Tuning a nanobody against ribosomal protein bL21

The starting design is a nanobody (VHH) with no reliably predicted position on its target, the large ribosomal subunit protein bL21 from Lactobacillales. All structures and binding outcomes here are computed, not measured.

Target sequence: MAAYAIIENGGKQYKVSAGDVIYVEKLDAAEGDKVVFDKVVFADGKVGAPYVEGVTVSGTVEKQGKEKKVVTFKYKPKKHSHAKQGHRQPYSKVVIDSIA

Starting nanobody: EVQLVESGGGLVQAGDSLRLSCTASGRTSSIYYVAWFRQAPGKEREFVSVIRLRSGRTDYADSVRGRFSISADSAKNTVYLQMNSLKPEDTAVYYCAVSTAGYMTSYTRLSTYDHWGQGTQVTVSS

A model of the two together, with the target as the first chain:
Amino acid sequence: MAAYAIIENGGKQYKVSAGDVIYVEKLDAAEGDKVVFDKVVFADGKVGAPYVEGVTVSGTVEKQGKEKKVVTFKYKPKKHSHAKQGHRQPYSKVVIDSIA
Amino acid sequence: EVQLVESGGGLVQAGDSLRLSCTASGRTSSIYYVAWFRQAPGKEREFVSVIRLRSGRTDYADSVRGRFSISADSAKNTVYLQMNSLKPEDTAVYYCAVSTAGYMTSYTRLSTYDHWGQGTQVTVSS
Repeated sequence: MAAYAIIENGGKQYKVSAGDVIYVEKLDAAEGDKVVFDKVVFADGKVGAPYVEGVTVSGTVEKQGKEKKVVTFKYKPKKHSHAKQGHRQPYSKVVIDSIA
Repeated sequence: EVQLVESGGGLVQAGDSLRLSCTASGRTSSIYYVAWFRQAPGKEREFVSVIRLRSGRTDYADSVRGRFSISADSAKNTVYLQMNSLKPEDTAVYYCAVSTAGYMTSYTRLSTYDHWGQGTQVTVSS
């Protein structure tokens, strides 16, 4: 039984177990949709070349949203000059349902 | 549950056309992707074409692009694969597959599809 898997999505890797919540680059999906991550680079002691065959990670989209990047402060915090330097970062909040 | 029935296979000559049908029954409202795969004798099952029902977007394997066309008739719960300019190398059992996932990172891999039909034989003689 795999305790975790490492998946690739959007050029990033995520270590996941069932029940985990991950934030990925926004998927073309609706809230409540099942999503399947089949780019599994590690699972059940197996290293993918490039991906482990026959293993997928399923999740459910809990939220589609946007977050600001962390604003970088170059001065003391009382400055009102922190115009937002970040851009909205579209994301999907995904609850991991299973590794199969 | 979802059940899939393929039809339309047969024996044809090189250059001929065939249209395959995949009719779904059961809990069809949660089907978001419908794909065709094929398996030639002695080979692994390979991706042929997919349609995403939500958007109508389609894609094809390079070996069939320009010759095959996938379409859907939602009123009949049926997806078609129009196969034109058939070649002997298109000889295979063709399978319909569906996914209830609203999104998939890859639609060309077998493991992403939840339900499969029984297959229909297409034989193209030279």

Residues are numbered sequentially along each chain, not by an antibody scheme. Each step makes its swaps in the template, the best design so far, and is compared with it.

Problem 1. Binder residues Thr100 and Ala101, in the CDR3 loop, have no defined target partners. What does Thr100Tyr/Ala101Asp do?

Solution. The pair is predicted to weaken binding and is dropped. With an added ring and negative charge, the placement is still uncertain, so contacts cannot explain the result.

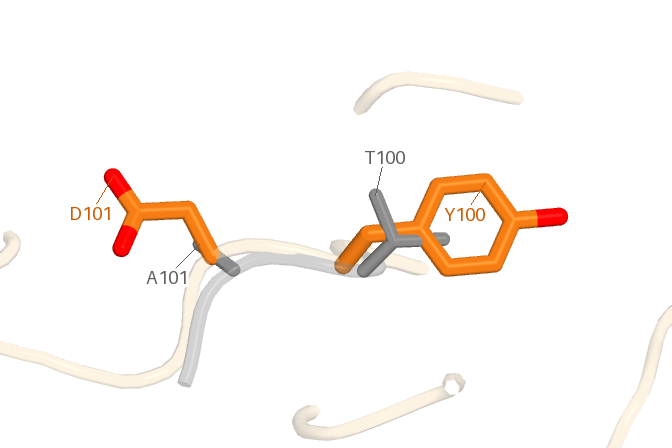
Thr100Tyr/Ala101Asp, with the old binder laid onto the new pose: old side chains are gray, new ones orange and target residues blue, though none is near enough to draw here. Throughout, dashed lines are the polar contacts of just the one model drawn; the description keeps to bonds found in a majority of the models.

Problem 2. How does Thr100Glu, a lone acidic swap at the same unplaced threonine, fare?

Solution. It is predicted to be neutral. The nanobody remains without a clear site, and the template keeps Thr100.

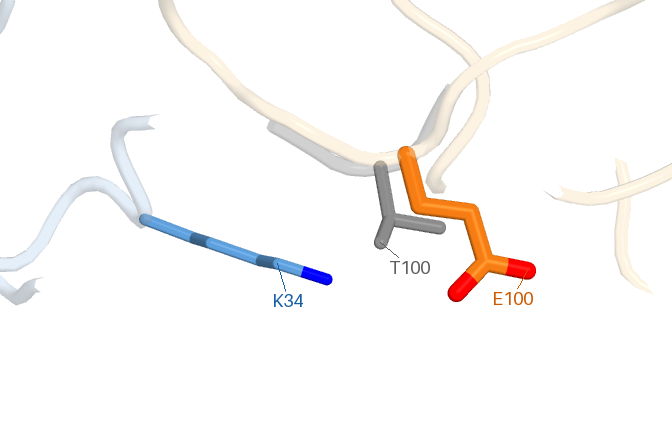
Thr100Glu, shown with target Lys34.

Problem 3. Further along CDR3, Met104 and Thr105 also lack dependable contacts. What follows from Met104Pro/Thr105Val?

Solution. The variant underperforms in silico and is set aside. Proline removes a backbone hydrogen-bond donor and valine a hydroxyl, but the model is too uncertain to show whether either loss matters.

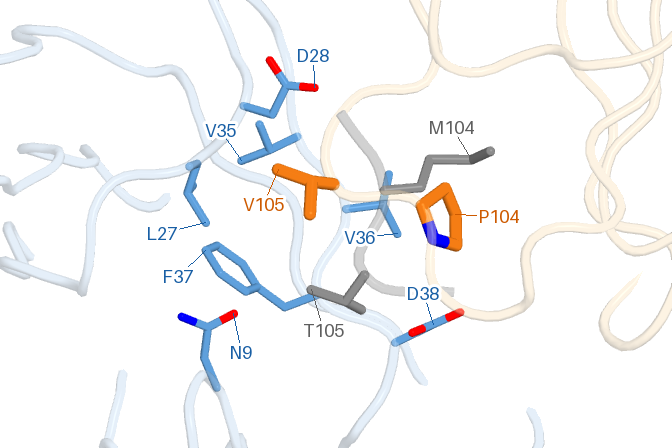
Met104Pro/Thr105Val, with target residues including Val35, Val36, Phe37 and Asp38.

Problem 4. Arg52, in the binder's CDR2, has no established partner. What if Arg52Leu makes it hydrophobic?

Solution. This swap is predicted to impair binding, so arginine stays. No trustworthy pose emerges to show why.

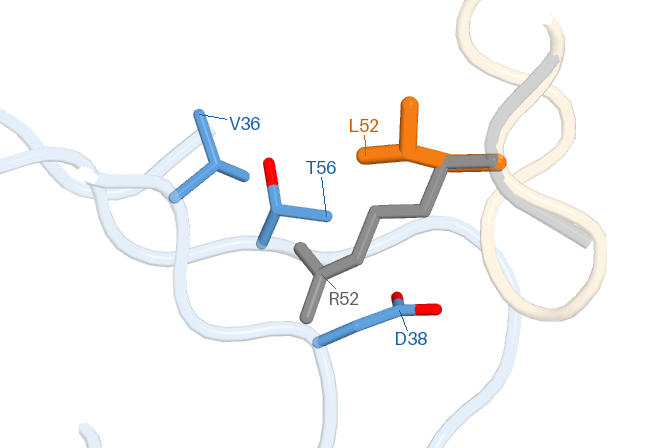
Arg52Leu with target Val36, Asp38 and Thr56, the old binder laid onto the new pose.

Problem 5. Gly102 in CDR3 is as unplaced as Arg52. What is the effect of Arg52Gly/Gly102Ser?

Solution. The design is predicted to bind more weakly and is not kept. Its placement is unresolved, and the two swaps cannot be told apart.

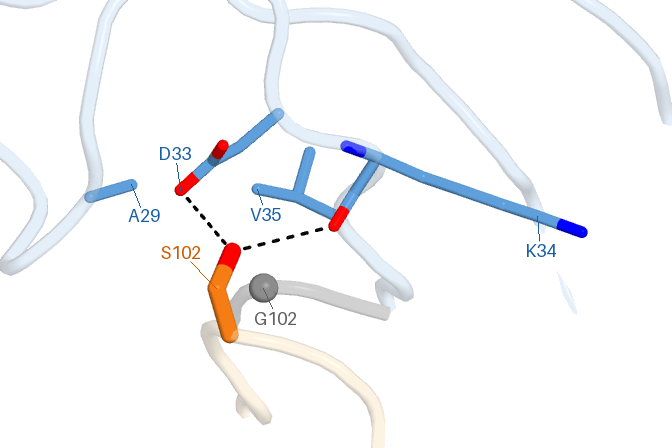
Gly102Ser, with target Ala29, Asp33, Lys34 and Val35.

Problem 6. Gly102Pro/Thr105Ser stiffens one CDR3 position and trims another, neither with settled contacts. How does it compare?

Solution. It is predicted to be deleterious, leaving the template unchanged. Proline might restrict a useful loop shape, but there is no reliable interface to check this against.

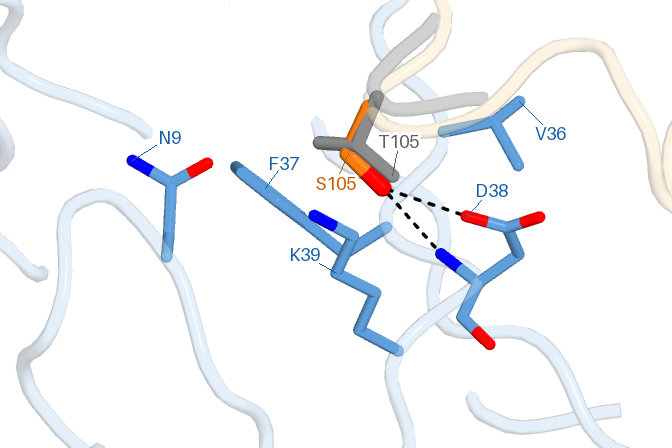
Thr105Ser, with target Asn9, Val36, Phe37, Asp38 and Lys39.

Problem 7. Ser111 in CDR3 has no assigned contact. What happens when Ser111Gly removes its side chain?

Solution. Predicted binding is about the same, and serine is retained. Gly111 just grazes target Thr56, apparently too lightly to matter.

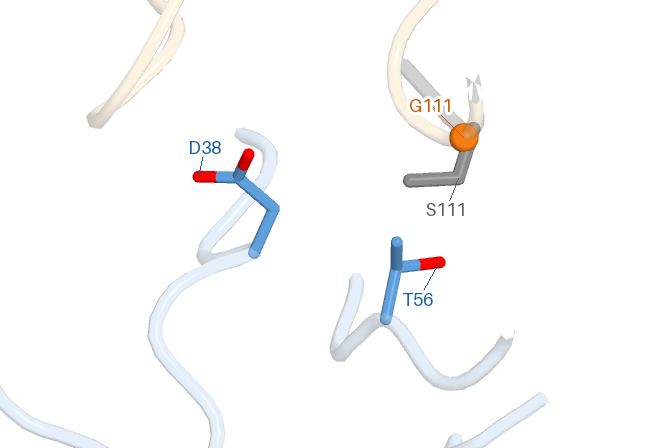
Ser111Gly, with target Asp38 and Thr56.

Problem 8. Neither Arg54 in CDR2 nor Gly102 in CDR3 has a definite partner. What does Arg54Thr/Gly102Asn bring?

Solution. Binding is predicted to weaken, and both swaps are discarded. The pose stays uncertain, leaving the cause open.

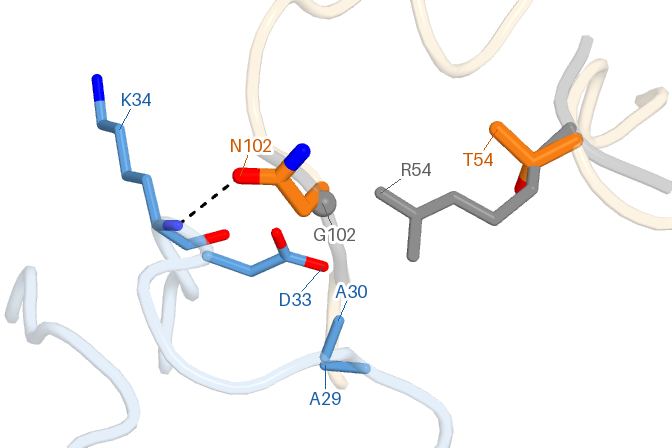
Arg54Thr/Gly102Asn, with target Ala29, Ala30, Asp33 and Lys34.

Problem 9. Met104Ile/Thr112Pro replaces two CDR3 residues that have no firm contacts. What is the result?

Solution. The pair outperforms the starting design in silico by a wide margin and becomes the template. The nanobody now has a defined pose, with Ile104 against target Val36 and Pro112 against target Asp38. Binder Gly102, Tyr103 and Thr105 form backbone hydrogen bonds with the target strand carrying Lys34 and Val36. Isoleucine favors an extended backbone and proline limits flexibility, so they may shape the loop for this pairing, although neither can be credited alone.

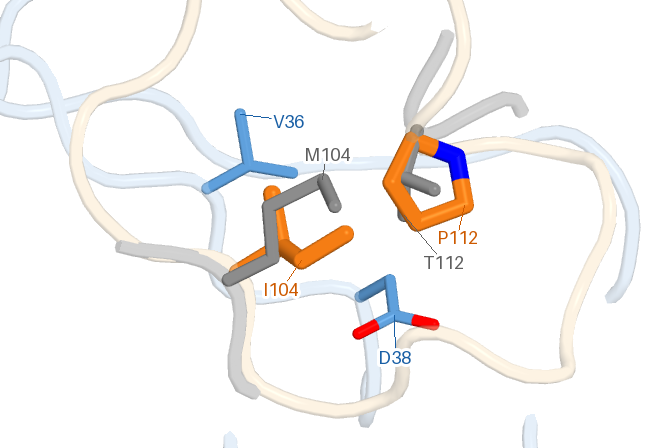
Met104Ile/Thr112Pro, with target Val36 and Asp38.

Problem 10. In the new template, Ser106 of CDR3 hydrogen-bonds through its backbone to target Asp38 and rests against target Lys39. What does Ser106Arg do?

Solution. It is predicted to impair binding and is not carried forward. Arg106 forms a salt bridge with target Glu53, bonds to the backbone of Asp38, and lies against Asp38, Lys39 and Tyr51. However, target Asp38 loses its hydrogen bond from binder Thr105 and its salt bridge with binder Arg109. Those losses, and a positive charge beside Lys39, probably outweigh the new contacts.

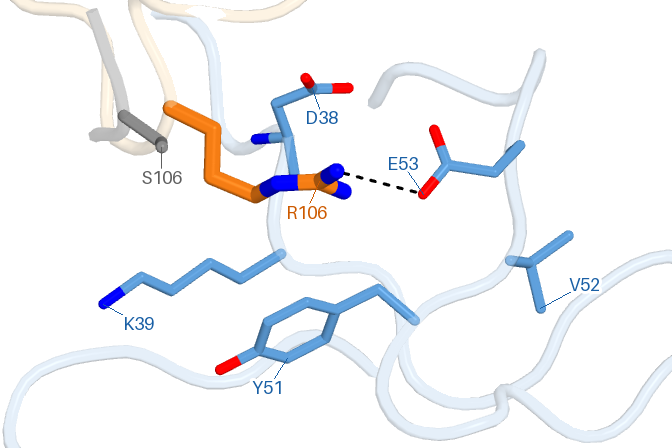
Ser106Arg, with target Asp38, Lys39, Tyr51, Val52 and Glu53.

Problem 11. Tyr103 of CDR3 nestles against target Leu27, Asp28, Ala29 and Val35, while its backbone pairs with those of Lys34 and Val36. How does Tyr103Asp fare?

Solution. The variant is predicted to bind far more weakly, so tyrosine stays. The defined pose is lost. A short acid probably cannot cover this largely nonpolar patch, and target Asp28 may repel it.

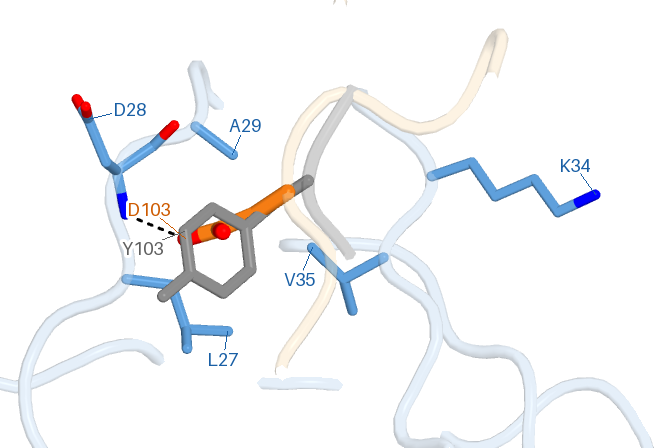
Tyr103Asp, with target Leu27, Asp28, Ala29, Lys34 and Val35.

Problem 12. What about Tyr103Asn, which offers the same patch an uncharged amide in place of the ring?

Solution. It is predicted to be strongly deleterious and is rejected. The placement again becomes unreliable, suggesting that losing the ring is costly even without an added charge.

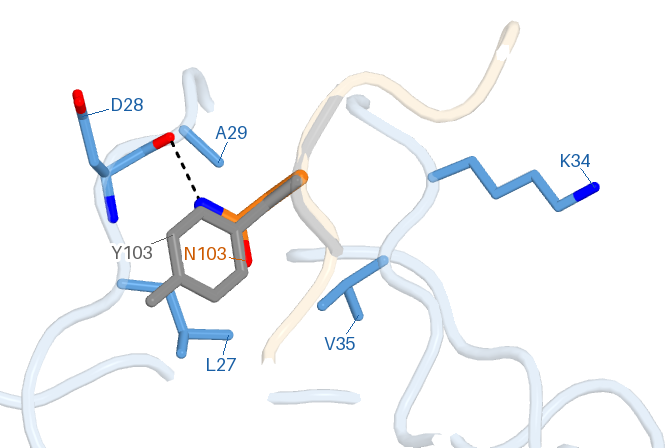
Tyr103Asn, with target Leu27, Asp28, Ala29, Lys34 and Val35.

Problem 13. Binder Thr105 pairs with the backbone of target Val36, touches Phe37, and hydrogen-bonds to the backbone and side chain of Asp38. Thr108, also in CDR3, makes no lasting contact. What does Thr105Val/Thr108Asp change?

Solution. The pair underperforms in silico, and the template stands. Val105 keeps the backbone pairing and touches target Phe37 and Lys39, but the bonds to Asp38 vanish. Binder Ile104 loses contact with target Val36, and the new Asp108 finds no steady partner. The missing hydroxyl at 105 is a plausible cause, though Asp108 may contribute.

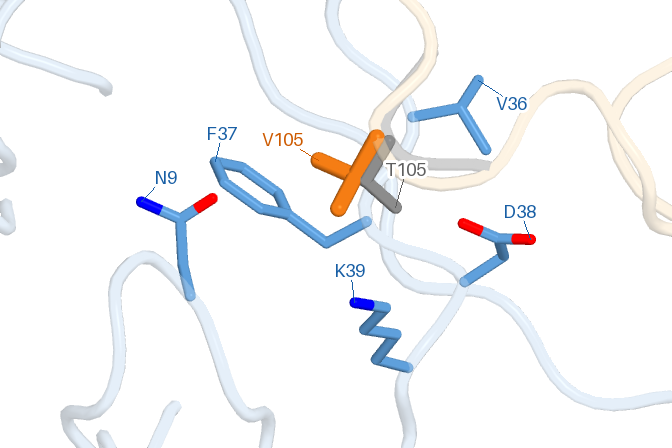
Thr105Val, with target Asn9, Val36, Phe37, Asp38 and Lys39.

Problem 14. Tyr103Thr puts a small, strand-favoring residue where the ring meets target Leu27 and Val35. How does it compare?

Solution. It is predicted to weaken binding sharply and is dropped. No dependable pose remains, so a preference for strands seems unable to replace the ring's broad surface.

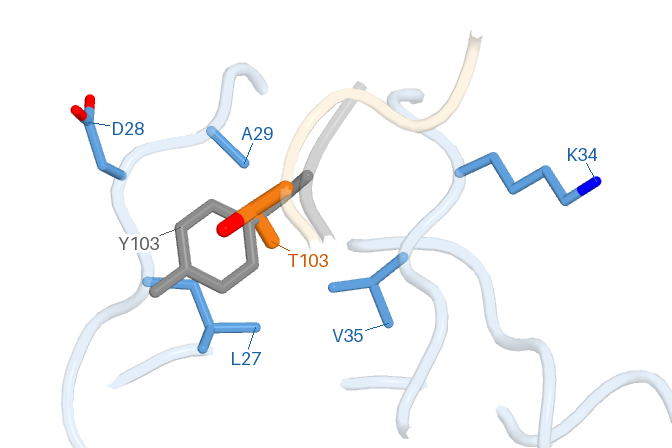
Tyr103Thr, with target Leu27, Asp28, Ala29, Lys34 and Val35.

Problem 15. Binder Arg52 lies against target Asp28, forming a salt bridge and bonding to its backbone, while Tyr103 covers the adjoining patch. What follows from Arg52Val/Tyr103Asn?

Solution. The design underperforms heavily in silico and is set aside. Its placement is uncertain. Tyr103Asn alone already has a large effect, so the cost of losing Arg52 cannot be read here.

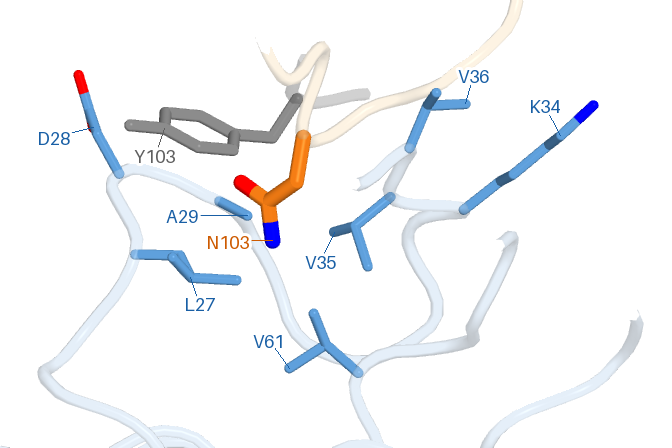
Tyr103Asn, with the variant laid onto the earlier design's pose, near target residues including Leu27, Asp28 and Val35.

Problem 16. Binder Gly102 pairs with the backbone of target Lys34, next to the strand and patch contacts of Tyr103. What does Gly102Asp/Tyr103Glu do?

Solution. Much weaker binding is predicted, and neither swap is kept. The nanobody no longer has a clear site. Removing the ring may be enough, and the new acids may also be repelled by target Asp28 and Asp33.

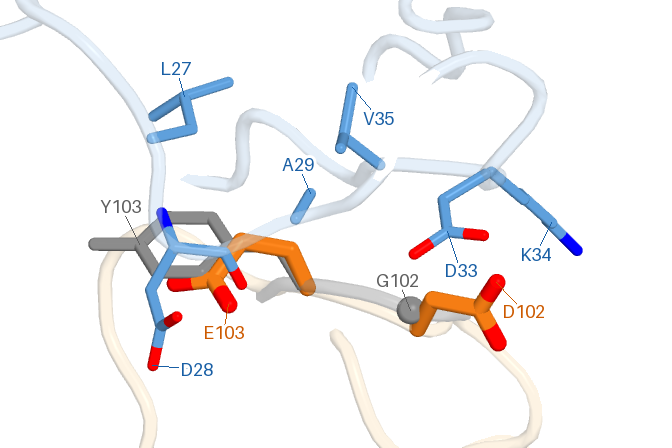
Gly102Asp/Tyr103Glu, with target Leu27, Asp28, Ala29, Asp33, Lys34 and Val35.

Problem 17. Binder Ser106 touches target Lys39 and bonds through its backbone to Asp38. What is the effect of Ser106Asp?

Solution. The variant is predicted to bind far more tightly and becomes the template. Asp106 keeps serine's contacts. Binder Arg109 gains a hydrogen bond to the backbone of target Val52, while binder Ile104 loses its contact with target Val36. A negative charge probably complements Lys39 and may help position Arg109, which fits the opposite result with arginine, although no salt bridge to Lys39 is modelled.

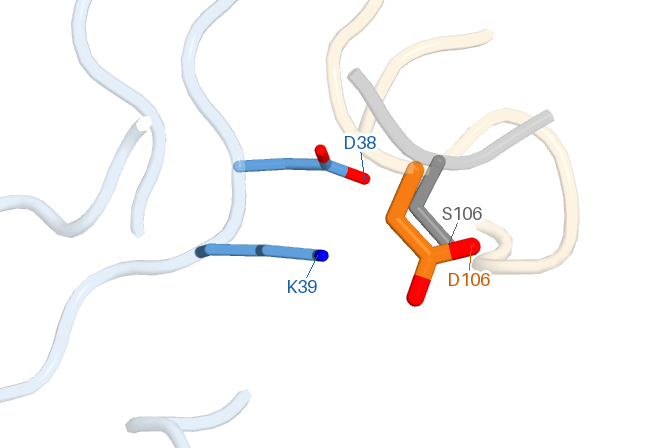
Ser106Asp, with target Asp38 and Lys39.

The best design overall is Met104Ile/Ser106Asp/Thr112Pro. It far outperforms the start in silico and has a confidently predicted interface.

Final nanobody: EVQLVESGGGLVQAGDSLRLSCTASGRTSSIYYVAWFRQAPGKEREFVSVIRLRSGRTDYADSVRGRFSISADSAKNTVYLQMNSLKPEDTAVYYCAVSTAGYITDYTRLSPYDHWGQGTQVTVSS

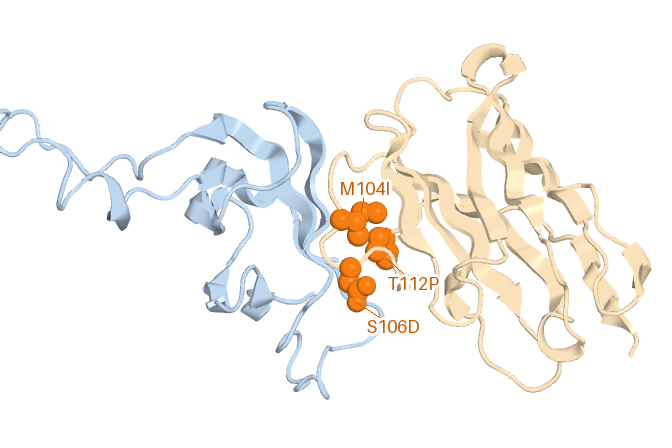
The whole final complex, with the target pale blue, the binder pale orange and side chains that differ from the start as orange spheres.

The predictions favor a CDR3 that runs along the target's Lys34 to Val36 strand, paired through the backbones of binder Gly102, Tyr103 and Thr105, with Ala101 packed alongside. They favor a large aromatic side chain at 103 against target Leu27, Asp28 and Val35, a threonine at 105 whose hydroxyl can reach target Asp38, and a short acid at 106 beside target Lys39. Binder Ile104 and Pro112 are favored as a pair, with the proline resting on target Val36 and Asp38.

Around this core, binder arginines meet the target's acids: Arg52 and Arg57 pair with Asp28, Arg54 with Asp33, and Arg109 with Asp38 and Glu53. The predictions argue most strongly against small polar or acidic residues at 103. They also disfavor arginine at 106, leucine at 52, and swaps that disturb the bonds around target Asp38, even when they add contacts elsewhere.